User: The target is a calponin-homology (CH) domain-containing protein from Ciliophora.
Target sequence: MKSKDMDAPPLSEDELNEIYNWVDSVPLSRPKKHIGRDFADGVLIAEIIQHYVPSIIDIHNYSLAHSVQQKQYNWNTLNAKVFRKMGFQITQKDIDAVIQVIPEAIERILKVIQVKLDMFLEHSEQNQVQKQEKPNEISKNQNQVNHSKSAVNNKQNDKDLVIQDQKETIEILELKIQKLEQLVKLKDSKIQQLTQKLQQAGIK
Starting nanobody, numbered sequentially: EVQLVESGGGLVQAGESLRLSCAASGSISSNSAMGWYRQPPGKQREGVAAIFPDGSLRYAESVKGRFAISKANAKNTVYLQMNSLRPEDTAVYYCKVEDPYNDYWGQGTQVTVSS

Predicted complex (target, then binder):
């Protein structure tokens, strides 16, 4: 399985750095050594949710897992008992990518969770007059979905629209990957160049 | 359609042991976790111990080394061995069986630990 097969959107370099900083700011029970492996069982996700919204999660439903079976159990439990209450689901395709420790898979999922968690908390705290951001965008999207659902019960049309959106996303991601690969090559060349200059100056 | 009956509670002195049992009626999925929660007087219910479908265990920090969870699959029964009991272990103890989509709770059994 490759990361381009995931439903969760790819992240920019700035978004990746933001995700790493965010995860570092949350007190977690295990040292972060390798984010993909450490988060693969879903337990650290449960701890992040508990940190922000303890009322929607029971941490005792989740066990540190080495087996795929227990990892799958934990992610299914998150979907059914937590993410649904926040208005979203992580697809089985994306869960598989996280369990398999596909590069960048957990970071994409963390971004989805971060956005949904922020929306959930903002909705809960709407007695603040000076905060007027983002709830309207969510309401417009939900209103469109409800309107379409009441008029037509045709899964084939919904499937075709999703497939078209996914194809366009894949094309954009492939171009972005190509550009990022070129940038890595340029930065590697610059690093090598600077290293040689430091060595010539007697700095190791 | 799973019903849970706890037994084995009672009054004991600090330092003694009790063994709780929870018998499940009906069919339990092999993809179910089984465990124990407790509610101390005037406090919220808290998790104590759980055994998950792959056999992995979880304990609350306050009971590690003193409590042991086990199950007998042939009897649909989960046990909680409680050793070195303390007055703060006084609570109603609840059996729980769960899967990602369902929770089943027992009626509770009282455990009282006097000094």
């Amino acid at each position: 399985m490759k990361s381009k097969d995931m439903d969760a959107p790819p992240l920019s370099e700035d978004e990746l750095n933001e995700i790493y900083n965010w995860v570092d700011s949350v007190p977690l029970s295990r040292p972060k050594k390798h984010i993909g492996r450490d988060f693969a069982d879903g337990v650290l996700i449960a701890e992040i949710i508990q940190h922000y919204v303890p009322s929607i999660i029971d941490i005792h439903n989740y066990s540190l897992a080495h087996s795929v079976q227990q990892k799958q159990y934990n992610w299914n439990t998150l979907n059914a008992k937590v993410f649904r209450k926040m208005g979203f689901q992580i697809t089985q395709k994306d869960i598989d990518a996280v369990i398999q420790v596909i590069p960048e898979a957990i970071e994409r999922i963390l971004k989805v969770i971060q956005v949904k968690l922020d929306m959930f908390l903002e909705h809960s705290e709407q007695n603040q007059v000076q905060k007027q951001e983002k709830p309207n965008e969510i309401s417009k999207n939900q209103n469109q979905v409800n309107h379409s659902k009441s008029a037509v019960n045709n899964k084939q049309n919904d499937k075709d629209l999703v497939i078209q959106d996914q194809k366009e996303t894949i094309e954009i991601l492939e171009l972005k990957i190509q550009k990022l690969e070129q940038l890595v090559k340029l930065k590697d060349s610059k690093i090598q160049q600077l290293t040689q200059k430091l060595q010539q100056a007697g700095i190791k | 359609e799973v019903q849970l009956v706890e037994s084995g509670g009672g009054l004991v002195q600090a330092g003694e042991s009790l063994r709780l049992s929870c018998a499940a009626s009906g069919s339990i999925s092999s993809n179910s976790a089984m465990g124990w929660y407790r509610q101390p007087p005037g406090k919220q219910r808290e998790g104590v111990a759980a055994i998950f479908p792959d056999g992995s265990l979880r304990y609350a920090e306050s009971v590690k080394g003193r409590f042991a969870i086990s199950k007998a699959n042939a009897k649909n029964t989960v046990y909680l061995q409680m050793n070195s009991l303390r007055p703060e272990d006084t609570a109603v103890y609840y059996c729980k069986v769960e899967d990602p989509y369902n929770d089943y709770w027992g009626q509770g059994t009282q455990v009282t630990v006097s000094s």

Expert: All structures and binding outcomes here are computed predictions, not measurements.

User: If D54L were made, would binding to the target suffer?

Expert: Yes, predicted binding suffers badly. In the binder's CDR2, D54 hydrogen-bonds to target S67 and rests against Q70. Leucine yields no reliable pose, perhaps because this spot needs a polar side chain.

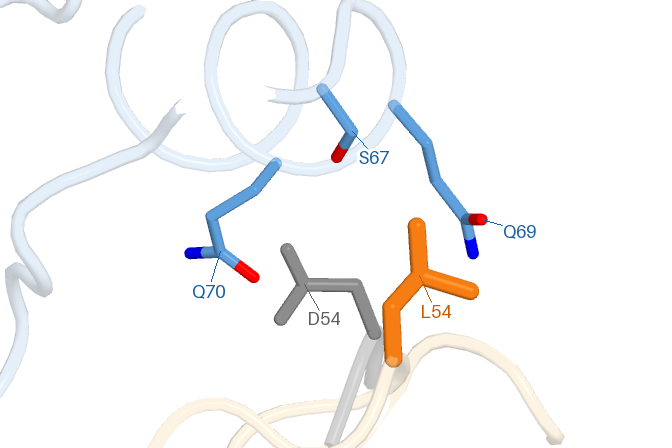
D54L overlaid on the parent's pose near target S67, Q69 and Q70, with the old side chain gray, the new orange and target residues blue. These views use one predicted model apiece and draw its polar contacts as dashes; only those that persist from model to model count as bonds in the text.

User: How does F52P fare against the parent, the best design so far?

Expert: Far worse, by prediction. The CDR2 ring lies against target N61, Y62, S63, Q70 and Y73. Proline probably cannot cover that surface, and no dependable complex emerges.

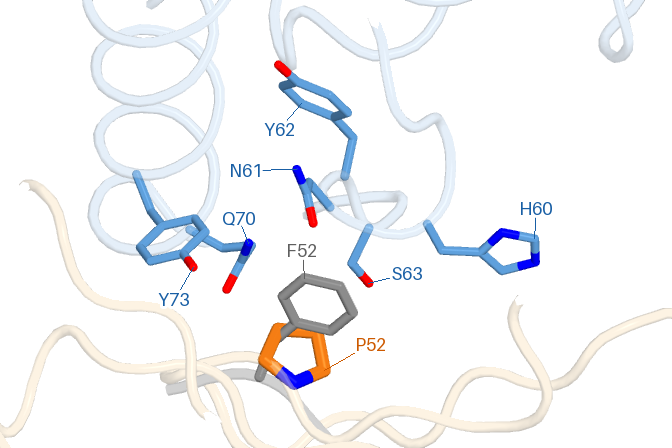
F52P on the parent's pose, near target N61, Y62 and Y73.

User: Should I expect R58Y to leave binding intact, or change it?

Expert: Expect a large change for the worse. R58, in CDR2, contacts target I59 and H60 and hydrogen-bonds to Y62's backbone. Tyrosine leaves the pose uncertain; its rigid ring may fit poorly.

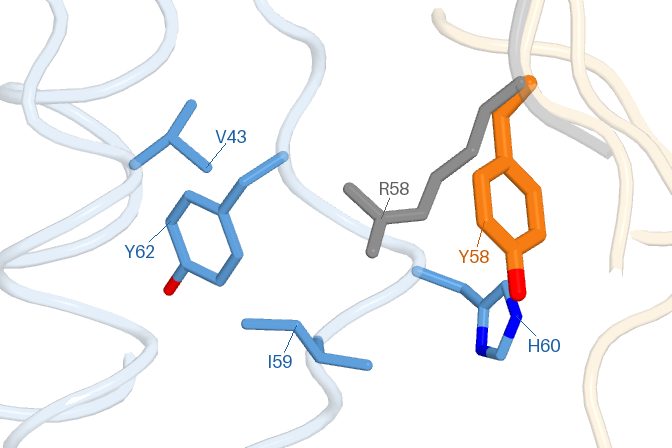
R58Y on the parent's pose, near target I59, H60 and Y62.

User: Would you expect Y101L to help engage the target?

Expert: No, it is predicted to hinder engagement severely. Y101, in CDR3, sits against target A80, in a helix. Leucine gives no convincing pose, suggesting that greasiness alone cannot replace the flat ring.

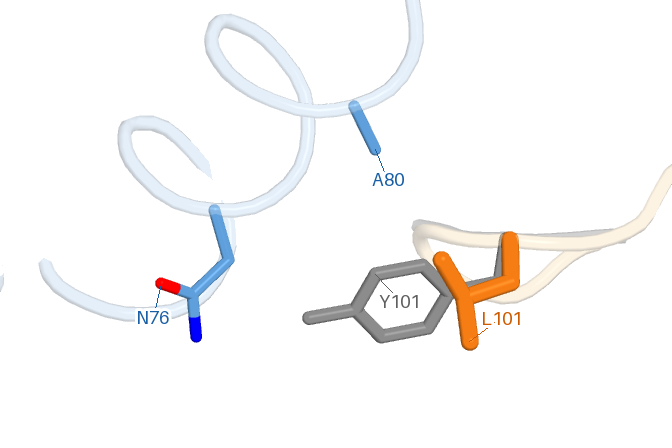
Y101L near target N76 and A80.

User: In what direction, if any, would S56Y move binding?

Expert: Steeply downward, in the prediction. The small CDR2 serine hydrogen-bonds to S63 in a target loop. Tyrosine may be too bulky there, and its placement is unresolved.

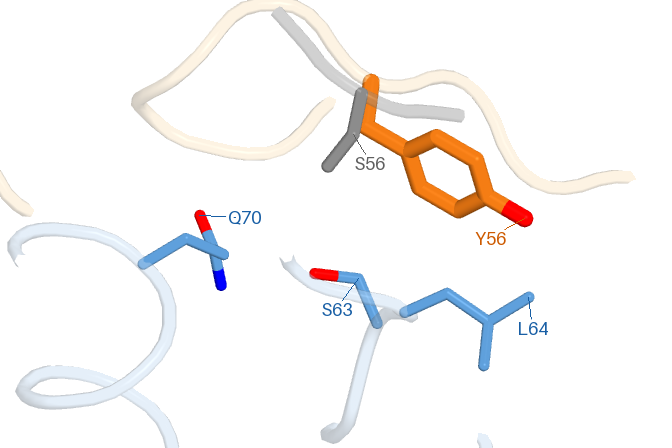
S56Y near target S63, L64 and Q70.

User: Tighter or looser binding after K96G?

Expert: Much looser, as modelled, with no trustworthy pose. K96, in CDR3, hydrogen-bonds to target N61, and glycine has no side chain to reach it. The starting design remains the parent.

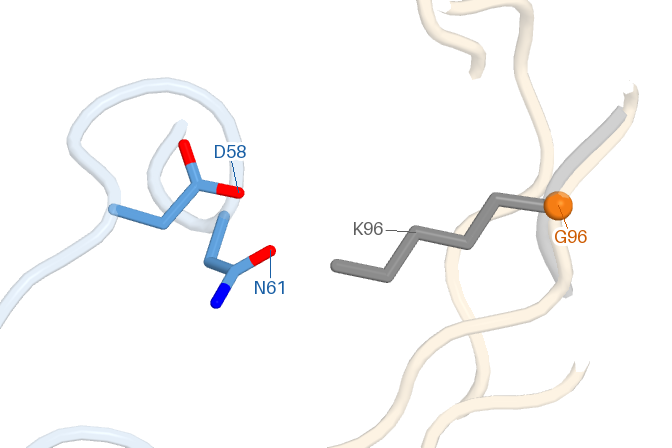
K96G on the parent's pose, near target D58 and N61.

User: If P53F were made, would binding suffer?

Expert: No, predicted binding improves. In CDR2, proline meets only target Y73, whereas phenylalanine also covers Q69 and Q70. The broader contact along this helix seems to outweigh losing binder E98's hydrogen bond to Y73. This becomes the parent.

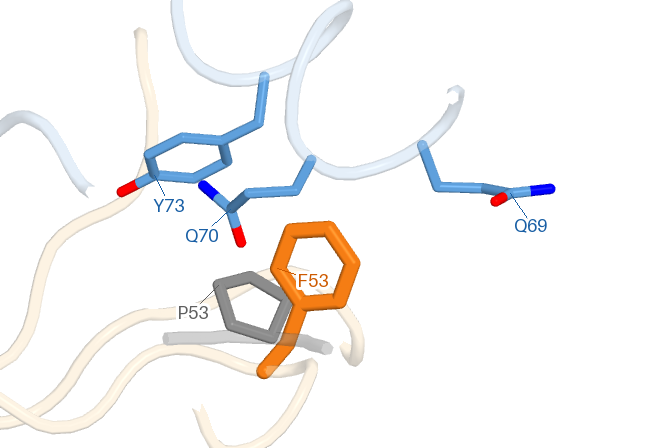
P53F near target Q69, Q70 and Y73.

User: Briefly, how does P100H fare against that parent?

Expert: It is predicted to fare worse. P100, in CDR3, nestles against target Y73, N76 and T77. Histidine still contacts Y73 and N76 and hydrogen-bonds to T77, while binder E98 regains its bond to Y73. These contacts don't explain the decline; proline's rigidity may matter.

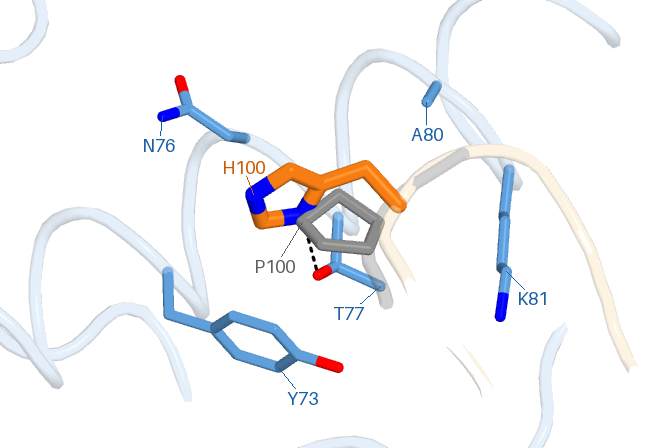
P100H near target Y73, N76 and T77.

User: Should I expect D99Y with P100T to leave binding intact?

Expert: No, expect it to worsen greatly. Binder D99's backbone hydrogen-bonds to target K81, beside the proline's helix contacts. The variant has no credible pose. CDR3 may change shape, but neither substitution can be singled out.

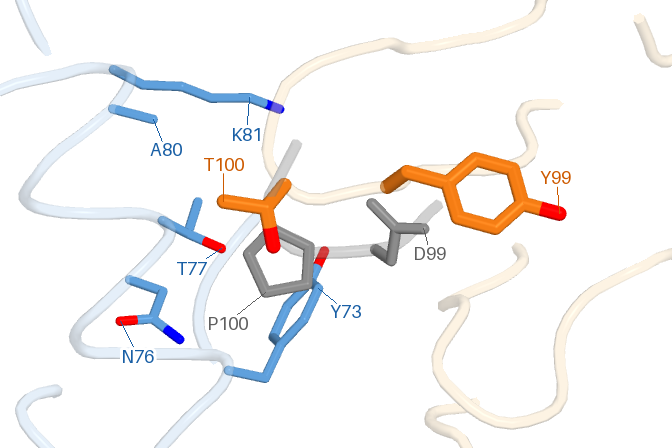
D99Y and P100T near target Y73, T77 and K81.

User: Would you expect D103L to help?

Expert: No, it should hinder modelled engagement greatly. D103, in CDR3, forms a salt bridge with target K81. Uncharged leucine cannot, which probably explains why no firm pose appears.

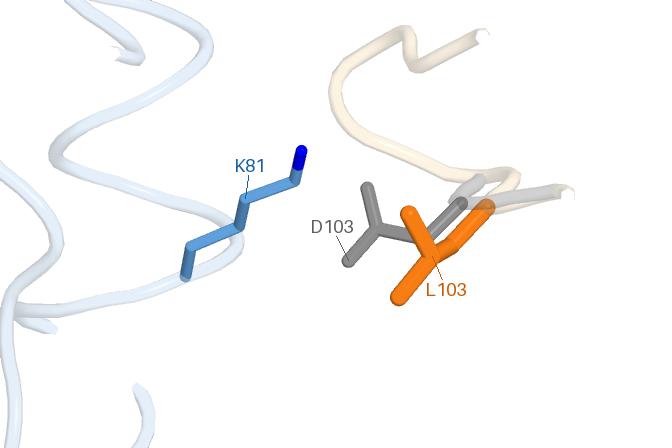
D103L on the parent's pose, near target K81.

User: Which way, if any, would Y101R move binding?

Expert: Downward, by prediction. Tyrosine lies against target A80, while arginine only grazes A80 and K81 and brings positive charge near that lysine. Together with the leucine result, this suggests the ring matters.

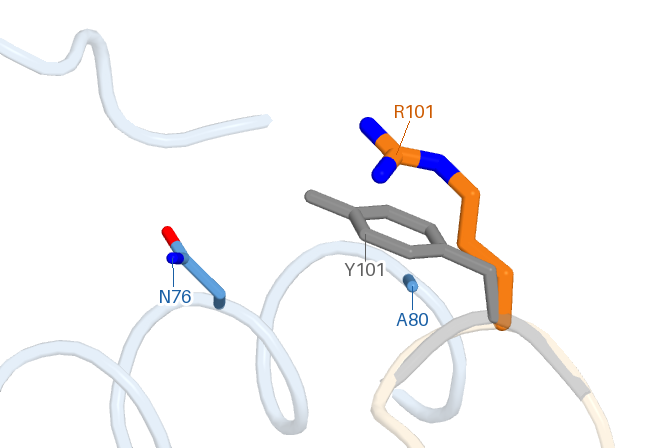
Y101R near target N76 and A80.

User: Tighter or looser after D54S?

Expert: Tighter, as computed. In this parent, D54 merely rests against target Q70; serine keeps that contact and adds a hydrogen bond to it. Binder S56 also switches its bond from target S63 to L64's backbone. Given leucine's result, small and polar seems to suit position 54. D54S is carried forward.

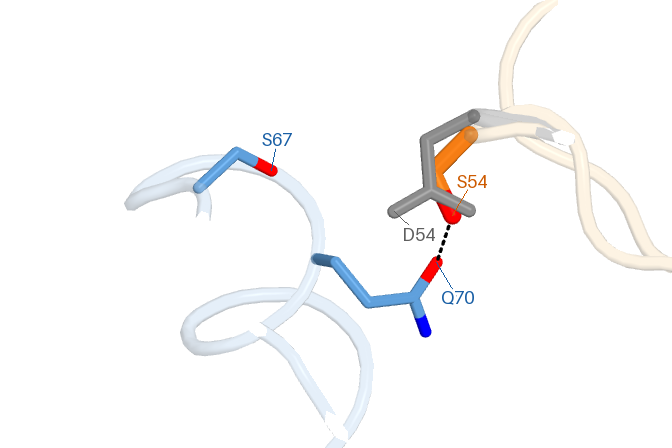
D54S near target S67 and Q70.

User: If E98S were made, would binding suffer?

Expert: No, it is predicted to improve. E98, in CDR3, contacts target N61 and forms a salt bridge with K81; serine just brushes N61, Y73 and K81. Binder S56 regains its bond to target S63, but the contacts don't clearly explain the gain. This is the new parent.

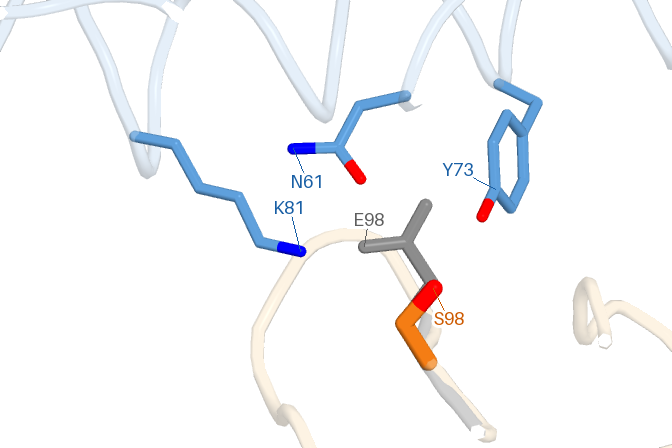
E98S near target N61, Y73 and K81.

User: How does F52T fare against it?

Expert: Far worse in the prediction, with no settled pose. Like proline, threonine is probably too small to span the target's N61–S63 loop and helical Q70 and Y73.

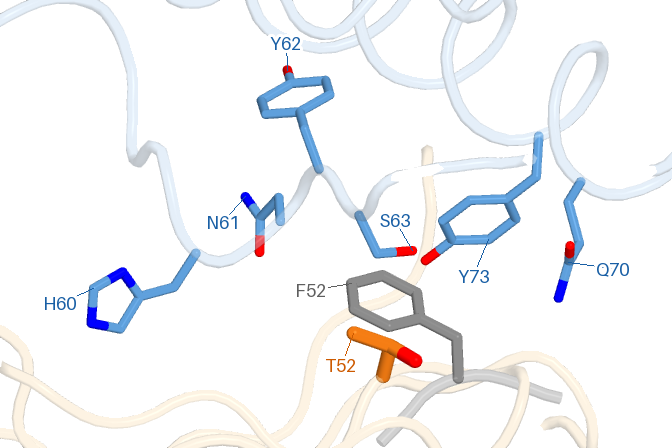
F52T near target N61, S63, Q70 and Y73.

User: Would F53L with K96Y leave binding intact, or change it?

Expert: Predicted binding changes greatly for the worse. L53 keeps target Q69 and Y73 but loses Q70. K96 sat near the like-charged target K81, yet made a salt bridge with D58 and a hydrogen bond to N61; tyrosine loses both and hardly reaches H60. Binder S98 gains a bond to target K81, while S56 loses its bond to S63. Either substitution could be responsible.

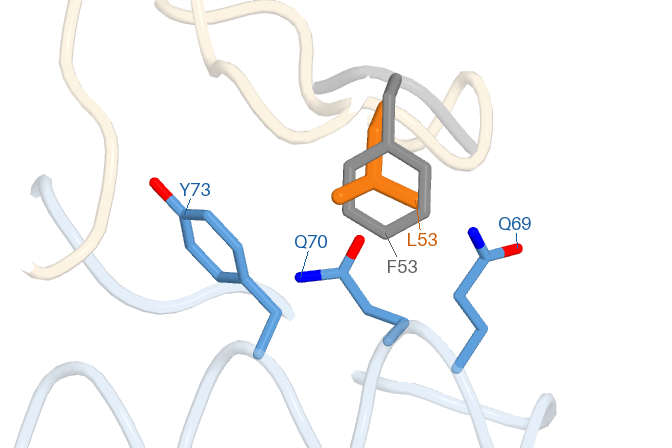
F53L near target Q69, Q70 and Y73, with the old binder laid onto the new pose.

User: Would you expect F52L with F53P to help?

Expert: No, modelled engagement falls sharply, and the pose is unreliable. Both rings that cover target Q70 and Y73 disappear. Proline at 53 did give a pose in the starting design, which casts suspicion on F52L without isolating it.

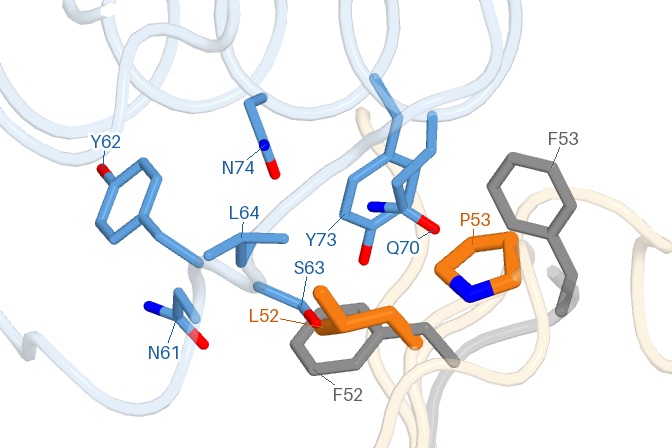
F52L and F53P on the parent's pose, near target N61, Q70 and Y73.

User: In what direction would P100L move binding?

Expert: Downward, as modelled. Leucine keeps target N76 and T77, adds A80 and a backbone hydrogen bond to K81, but loses Y73. CDR2 contacts shift too: binder F53 leaves target Q70, and binder L57's backbone replaces S56 in bonding to target S63. As with histidine, new contacts apparently cannot make up for proline's shape.

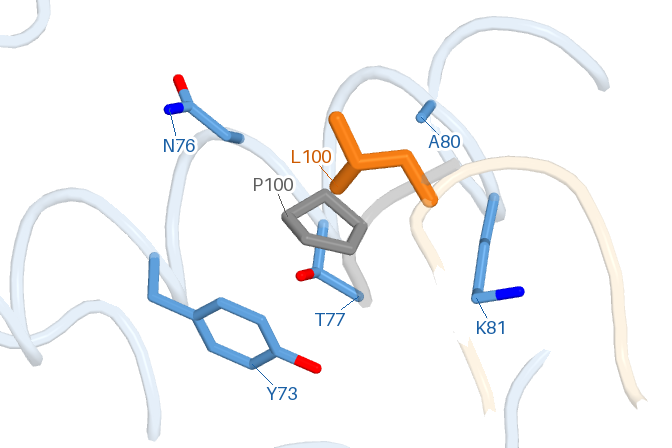
P100L near target Y73, T77, A80 and K81.

User: Tighter or looser after S56G with R58V?

Expert: Tighter, by prediction, so both are kept. G56 gives up the hydrogen bond to target S63 and scarcely meets it. R58 bonded to the backbone of target I59 and Y62, whereas V58 sits against H60 and S63. Compact residues may let CDR2 settle against this loop, consistent with tyrosine faring poorly at both positions, but neither substitution earns the credit alone.

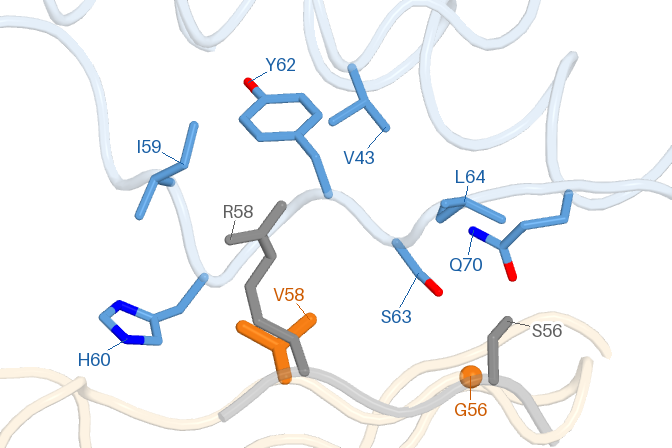
S56G and R58V near target I59, H60, Y62 and S63.

User: Which design is best overall?

Expert: The one combining P53F, D54S, S56G, R58V and E98S. It has a confidently modelled interface and is predicted to bind far better than the start.
Final sequence: EVQLVESGGGLVQAGESLRLSCAASGSISSNSAMGWYRQPPGKQREGVAAIFFSGGLVYAESVKGRFAISKANAKNTVYLQMNSLRPEDTAVYYCKVSDPYNDYWGQGTQVTVSS

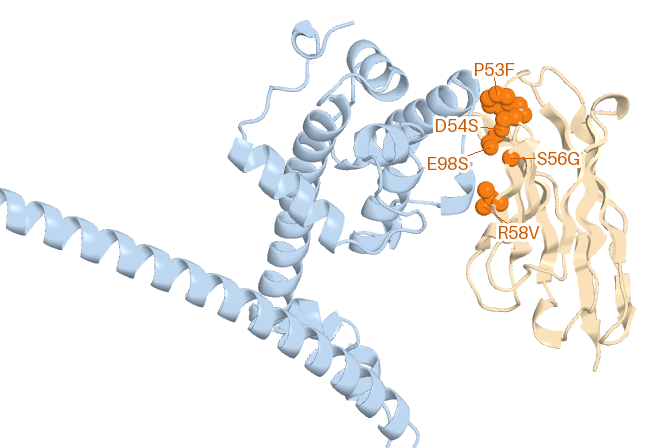
The final complex, with the target pale blue, the binder pale orange and side chains differing from the start as orange spheres.

User: What does this target want from a binder?

Expert: In CDR2, the predictions favor aromatic rings at 52 and 53, covering the target's N61–S63 loop and helical Q69, Q70 and Y73. They favor a small hydrogen-bonding residue at 54 for target Q70, and compact residues at 56 and 58, at least as a pair.

In CDR3, they favor lysine at 96 for target N61, serine over glutamate at 98, proline at 100 against the helix, tyrosine at 101 over A80, and an acid at 103 for K81. Binder D99's backbone also bonds to target K81, and framework Y37 to target D58, though neither position is tested alone.

They disfavor shrinking the binder's F52, putting leucine at 54 or tyrosine at 56 or 58, and replacing K96, P100, Y101 or D103.